Scientist: The target is a SiaC family regulatory phosphoprotein domain-containing protein from Bacteroidota: MTENLIIEGSGKTPTIKLYSETGSVEISGKSIPENSIGFYQPVYSWIDNYAAKPSTKTEIKIQLEYFNTSSSKCLLDIFRKFETIKKAGKSDIEVLWHYEADDEDMMEAGDDYNSLVDLTFRLIKI

The starting binder is a nanobody: QVQLVESGGGLVQAGGSLRLSCAASGFIFRIKIMAWYRQAPGKQRELVAAIGKFGLTDYADFVKGRFTISRGNAKNTVYLQMNSLSVEDTAVYYCATRTGRVRSLSDAYWGQGTQVTVSS

Predicted starting complex, target first:
């Protein structure tokens, strides 16, 4: 069983909450870390371990106020890792992409990810 | 209907660079993704790079940072800057625009392709 990963957010880094037993994944807040690859590395490792015995249902909540270009690539890599789990038939995976009503850029970003990866996206206006 | 016109292909020595262009015209209201695919003789057509309306990009693993896709927002034009080319990059390169997912070959509008040949 993969241990849970919890990272408290800051003004530059998102809150990360990854729960293996329930398949609950949360990324929320702002993502403008100075070293995006380094910040997200524990998340990649968690997903790799989770992939060995994932929950039968995985729910990925994305609620980012904003993110920089390097974070956008890190998010794509995260979704790719979950895509691999889905393709192996190991989990029913859904991405809940939250955007504020007046944030057209965030809505379009979610739409772009939905087009780029083979995961089920729900775009949720808040 | 949608028409796609590619340009910029040709013969180049290994280590060289090419810049491909693709212009989309016609009825394009539902087009969200523009992408480049390639097909070498005897192989299946495969994704090279894609770019969405927001500007998110995706690259095939074999690109390894050598290619850059970009988009001219006002013109429905997409570019592929290809650097550090090797003989393995020799293929017909196709521009495509899609309403669905980029890794499915269905539901795409295709250009006629432009030949890229890399000599050693």
């Amino acid at each position: 069983m993969t241990e849970n990963l919890i990272i408290e957010g800051s003004g530059k880094t998102p809150t990360i909450k990854l729960y293996s037993e329930t398949g609950s994944v949360e990324i929320s807040g702002k993502s403008i870390p100075e070293n995006s690859i380094g910040f997200y590395q524990p998340v990649y490792s968690w997903i790799d371990n989770y992939a060995a015995k994932p929950s039968t249902k995985t729910e990925i909540k994305i609620q980012l106020e904003y993110f920089n270009t390097s974070s956008s690539k890190c998010l794509l890599d995260i979704f790719r890792k979950f895509e691999t789990i889905k393709k192996a038939g190991k989990s029913d995976i859904e991405v809940l992409w939250h955007y504020e009503a007046d944030d057209e850029d965030m809505m379009e970003a979610g739409d772009d990810y939905n087009s780029l990866v083979d995961l089920t996206f729900r775009l949720i206006k808040i | 209907q949608v028409q796609l016109v590619e340009s910029g292909g040709g013969l180049v020595q290994a280590g060289g660079s090419l810049r491909l262009s693709c212009a989309a015209s016609g009825f394009i209201f539902r087009i969200k993704i523009m992408a480049w695919y390639r097909q070498a003789p005897g192989k299946q057509r495969e994704l090279v790079a894609a770019i969405g309306k927001f500007g998110l990009t995706d690259y095939a693993d074999f690109v390894k940072g050598r290619f850059t896709i970009s988009r001219g927002n006002a013109k429905n034009t997409v570019y592929l800057q290809m650097n550090s080319l090797s003989v393995e990059d020799t293929a017909v390169y196709y521009c495509a625009t899609r309403t669905g997912r980029v890794r499915s070959l269905s539901d795409a509008y295709w250009g006629q392709g432009t030949q890229v040949t890399v000599s050693s």

How does it sit?

Colleague: Its CDR2 backbone hydrogen-bonds to target D112, with binder F54 and L56 resting against nearby helical residues. In CDR3, V102 pairs backbones with target S115. Binder K32, D58 and R101 form salt bridges with target D111, R80 and D118, respectively. Numbering is sequential along each chain, with no antibody scheme. Every structure and binding outcome here is computed, not measured.

Scientist: Which direction does binding move with I to V at position 33, G to M at 55 and R to G at 101?

Colleague: Sharply downward, in the prediction. In the starting design, I33 touches target S115, G55 bonds to target D112, and R101 anchors the target loop around D118. The variant has no reliable placement, so the cause is unclear. The starting design remains our template.

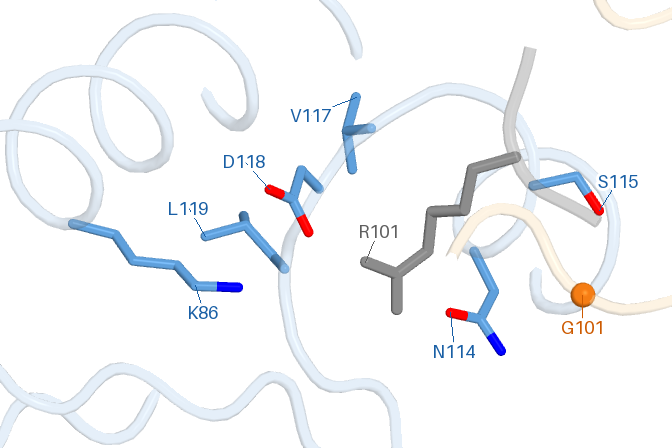
R to G at position 101, overlaid on the earlier pose near target N114 and D118, with the old side chain gray, the new residue orange and the target blue. Only one of the repeated predictions is pictured each time, with dashes for its possible hydrogen bonds; some don't hold up in repeat predictions, and the text doesn't count them.

Scientist: Is the variant with L to I at position 56, V to I at 102 and R to H at 103 a stronger binder?

Colleague: Yes, it is predicted to be much stronger, and it becomes the template. Both isoleucines keep their predecessors' contacts. Binder R103 sits near the like-charged target R80, whereas H103 lies against target V117 and D118, and binder R101 stops packing on D118. Relief of repulsion may help, though the substitutions aren't separated.

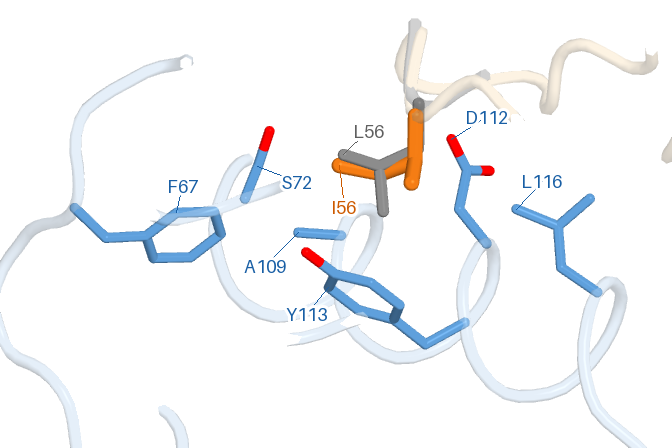
L to I at position 56, among target F67, D112, Y113 and L116.

Scientist: Is the variant with K to G at position 53 and H to R at 103 going to bind worse?

Colleague: Yes, worse, as modelled. Binder G53 keeps the backbone bond to target D112, while R103 trades packing on target V117 and D118 for a salt bridge with D118. Histidine may fit better, or glycine may loosen CDR2. An added salt bridge guarantees nothing.

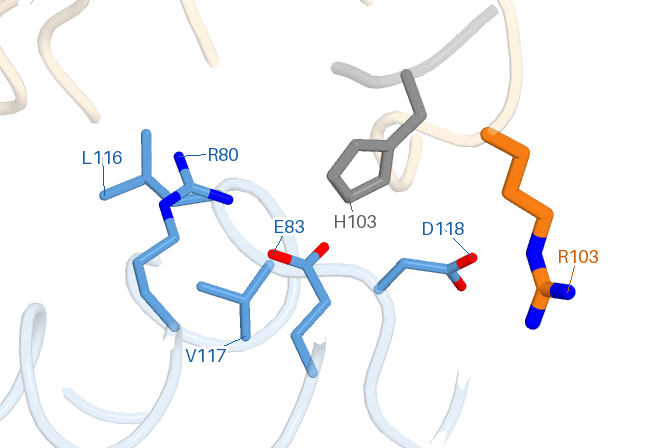
H to R at position 103, near target R80, V117 and D118.

Scientist: Would you keep or drop the variant with A to Q at position 50, K to E at 53 and R to K at 101?

Colleague: Either way; predicted binding hardly shifts, so the template stays. The pose moves, and Q50 leans on target L116, which alanine only grazes. E53 approaches the like-charged target D111, and K101 holds none of arginine's contacts. Gains and losses may cancel.

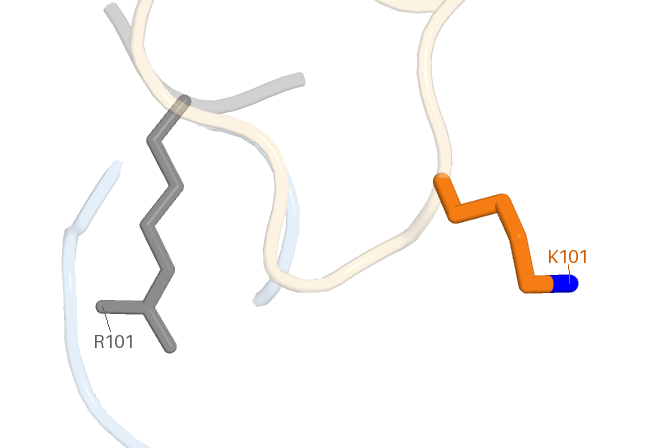
R to K at position 101, with the old binder overlaid on the new pose.

Scientist: Quick sanity check on K to R at position 32, R to G at 101 and H to Y at 103: gain, loss, or wash?

Colleague: A large predicted loss. The template residues bridge to target D111 and hold the loop around target D118. With no dependable pose for the variant, I can't say which replacement disrupts that arrangement.

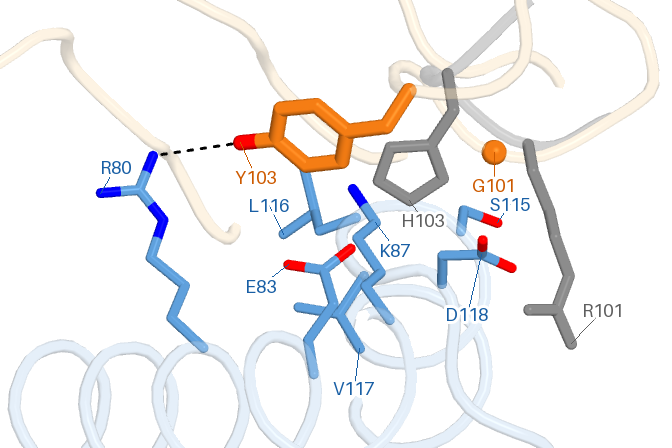
H to Y at position 103 and R to G at 101, near target R80, V117 and D118.

Scientist: Which direction does binding move with R to S at position 101 alone?

Colleague: Nowhere; the prediction stays about flat. Serine merely brushes target S115, giving up the salt bridge to target D118 and hydrogen bonds to N114, V117 and L119. So arginine looks dispensable. Perhaps its bonds only just repay the cost of shedding water and sitting near target K86.

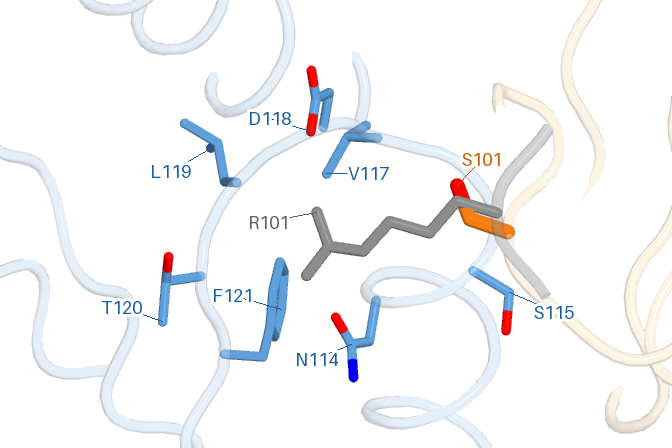
R to S at position 101, beside target N114, S115 and D118.

Scientist: Is the variant with A to F at position 50 a stronger binder?

Colleague: No, it is expected to be far weaker. Alanine just reaches target L116, and the phenylalanine variant has no trustworthy pose. Since glutamine is tolerated here alongside other substitutions, I suspect the rigid, bulky ring doesn't fit where a flexible chain can.

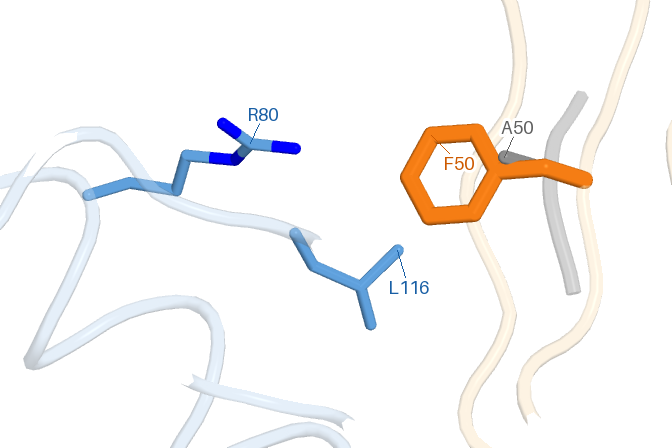
A to F at position 50, with target R80 and L116.

Scientist: Is the variant with F to S at position 29 going to bind worse?

Colleague: No, better, by the prediction, and it becomes the template. Neither residue makes lasting contact with the target from this CDR1 position, so the contacts don't explain the gain.

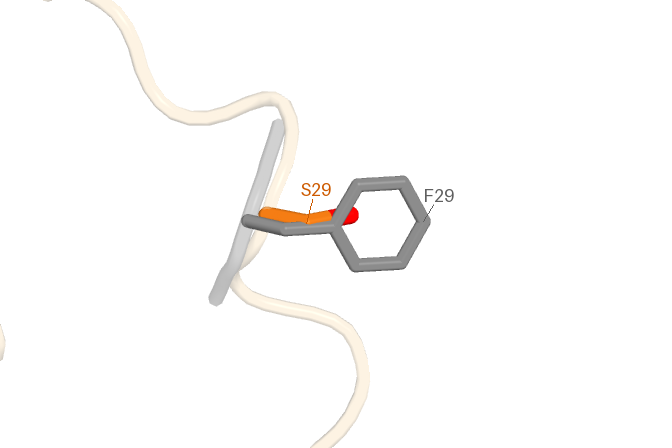
F to S at position 29 of the binder.

Scientist: Would you keep or drop the variant with R to H at position 98 and L to E at 105?

Colleague: Keep it; computed binding improves, making this the template. Neither CDR3 position steadily touches the target before or after, and binder F54 stops packing against target D112. The contacts offer no explanation, though a less positive binder might suit this acidic surface.

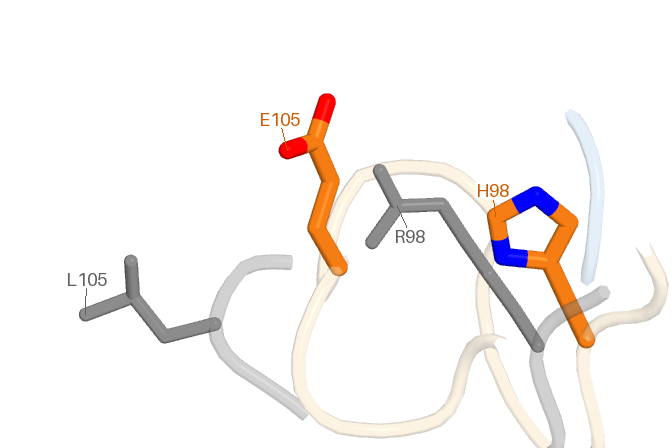
R to H at position 98 and L to E at 105 of the binder.

Scientist: Quick check on G to A at position 52, R to G at 101 and H to G at 103: gain, loss, or wash?

Colleague: A predicted loss. A52 presses on target D112 and L116, where glycine only skims D112, but CDR3 lets go of target D118. Binder K32 loses its salt bridge, and F54 leaves target D105 and A109 for D112. The added methyl may displace CDR2, and the glycines may slacken CDR3.

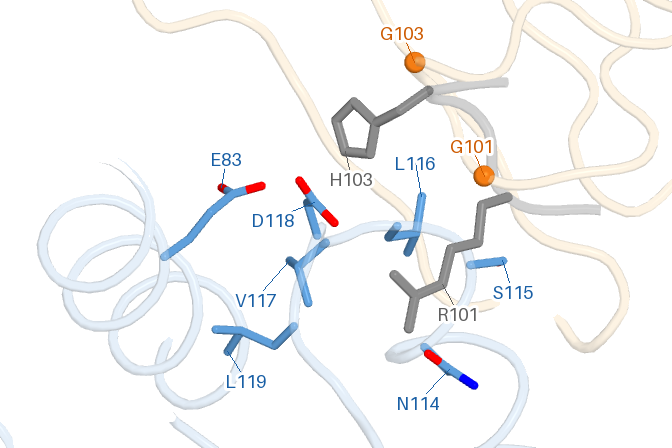
R to G at position 101 and H to G at 103, near target S115, L116 and D118.

Scientist: Which direction does binding move with K to L at position 32, K to Y at 53 and F to W at 54?

Colleague: Steeply downward, as computed. W54 keeps phenylalanine's contacts, and binder Y53 and R30 both pick up target E108. Leucine, however, cannot replace lysine's salt bridge to target D111. That loss is a plausible cause, although the larger rings could also contribute.

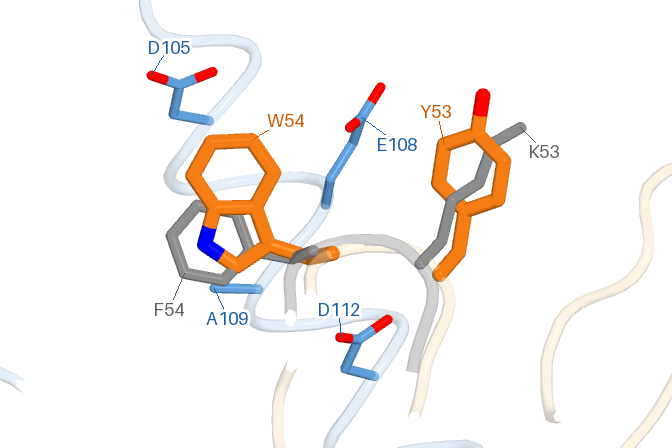
F to W at position 54 and K to Y at 53, with target D105, E108, A109 and D112.

Scientist: Is the variant with I to R at position 56, R to F at 101 and H to K at 103 a stronger binder?

Colleague: No, far weaker in the model, and it sits differently. Binder I56 nestles against target F67, Y113 and L116, whereas R56 bridges to target D103. F101 and K103 leave the target's D118 loop for its A109 and T69, respectively. A charge probably suits isoleucine's hydrophobic patch poorly.

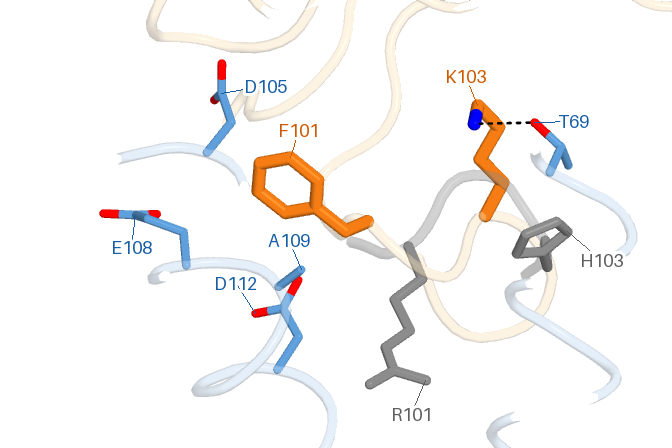
R to F at position 101 and H to K at 103, with the old binder overlaid on the new pose near target T69, A109 and D112.

Scientist: Is the variant with K to L at position 53 and I to N at 56 going to bind worse?

Colleague: Yes, much worse, the prediction says. Both template residues bond to target D112 through the backbone, and the variant finds no convincing placement. Polar asparagine may be a poor match for that same hydrophobic patch, but its effect isn't isolated.

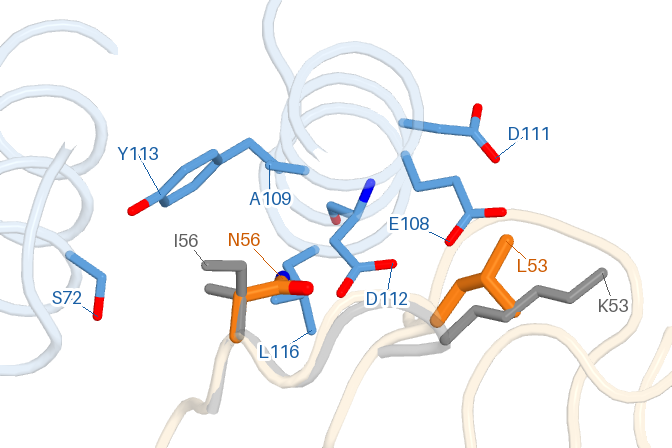
I to N at position 56 and K to L at 53, overlaid on the earlier pose near target D112, Y113 and L116.

Scientist: Would you keep or drop the variant with K to P at position 53, R to L at 101 and H to F at 103?

Colleague: Drop it; predicted binding suffers badly. Proline has no amide hydrogen to donate, and the backbone bond from position 53 to target D112 disappears. The binder adopts another pose, with L101 bonding to target D112 and F103 against target T69. Disrupting CDR2 may drive that rearrangement.

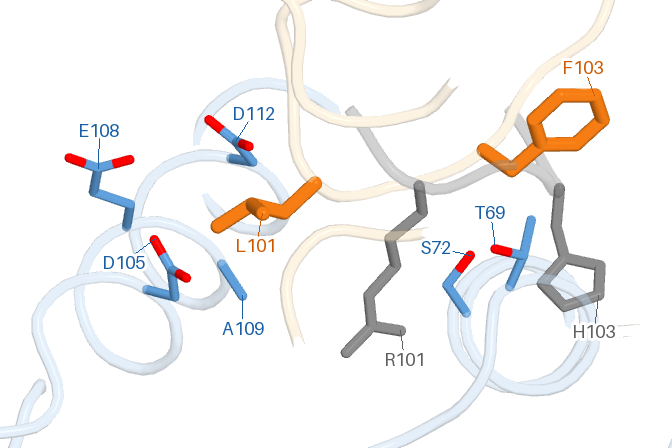
R to L at position 101 and H to F at 103, with the old binder overlaid on the new pose near target T69, S72 and D112.

Scientist: And I to Y at position 33 with K to N at 53: gain, loss, or wash?

Colleague: A heavy loss in modelled binding. Y33 still meets target S115 and L116, and N53 retains the backbone bond to target D112. Binder R101 loses its bond to target N114, while F54 gains packing on target D112. Such modest changes don't account for the drop.

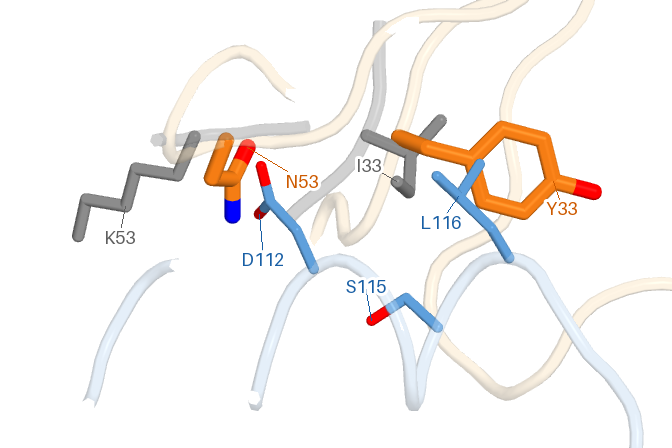
I to Y at position 33 and K to N at 53, with target D112, S115 and L116.

Scientist: Which direction does binding move with G to A at position 52 and G to E at 55?

Colleague: Far downward, by prediction. A52 again gains packing on target D112 and L116, and again binder F54 leaves target D105 and A109. E55 preserves glycine's backbone bond but brings an acid toward target D112. The turn may need glycine's small size and flexibility, though neither substitution appears alone.

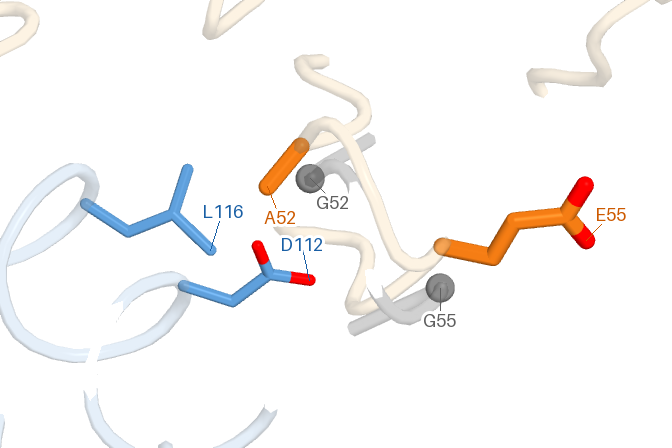
G to A at position 52 and G to E at 55, beside target D112 and L116.

Scientist: Which design comes out best overall?

Colleague: The one carrying F to S at position 29, L to I at 56, R to H at 98, V to I at 102, R to H at 103 and L to E at 105. It is predicted to bind far better than the start, with a confidently modelled interface.

Its sequence is: QVQLVESGGGLVQAGGSLRLSCAASGFISRIKIMAWYRQAPGKQRELVAAIGKFGITDYADFVKGRFTISRGNAKNTVYLQMNSLSVEDTAVYYCATHTGRIHSESDAYWGQGTQVTVSS

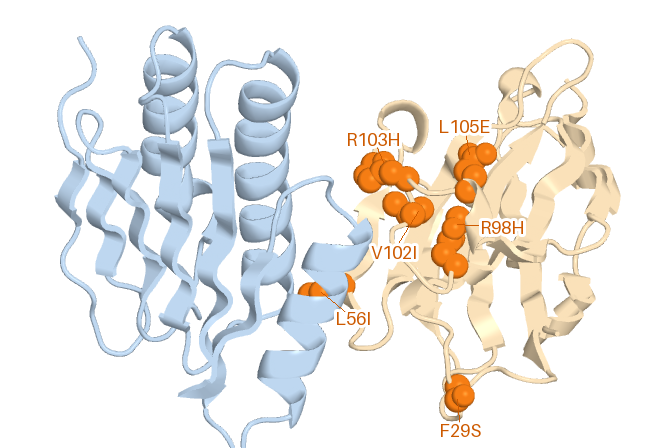
The final complex, with the target pale blue, the binder pale orange and side chains that differ from the start as orange spheres.

Scientist: So what does this target want from a binder?

Colleague: The predictions favor a CDR2 backbone that cradles target D112, with glycines at binder positions 52 and 55, phenylalanine at 54 along the helix, and isoleucine at 56 against target F67, Y113 and L116. Binder I33 and I102 add aliphatic packing on target L116, and H103 lies against target D118. Binder K32 and D58 supply opposite charges for target D111 and R80, although D58 is never varied. Position 101 accepts serine, and away from the interface the predictions favor S29 and the pairing of H98 with E105.

They disfavor phenylalanine at binder position 50. Less certainly, because these come in combinations, they argue against tyrosine at 33, proline at 53, polar or charged residues at 56, glycine at 101, losing the positive charge at 32, and filling in the CDR2 glycines.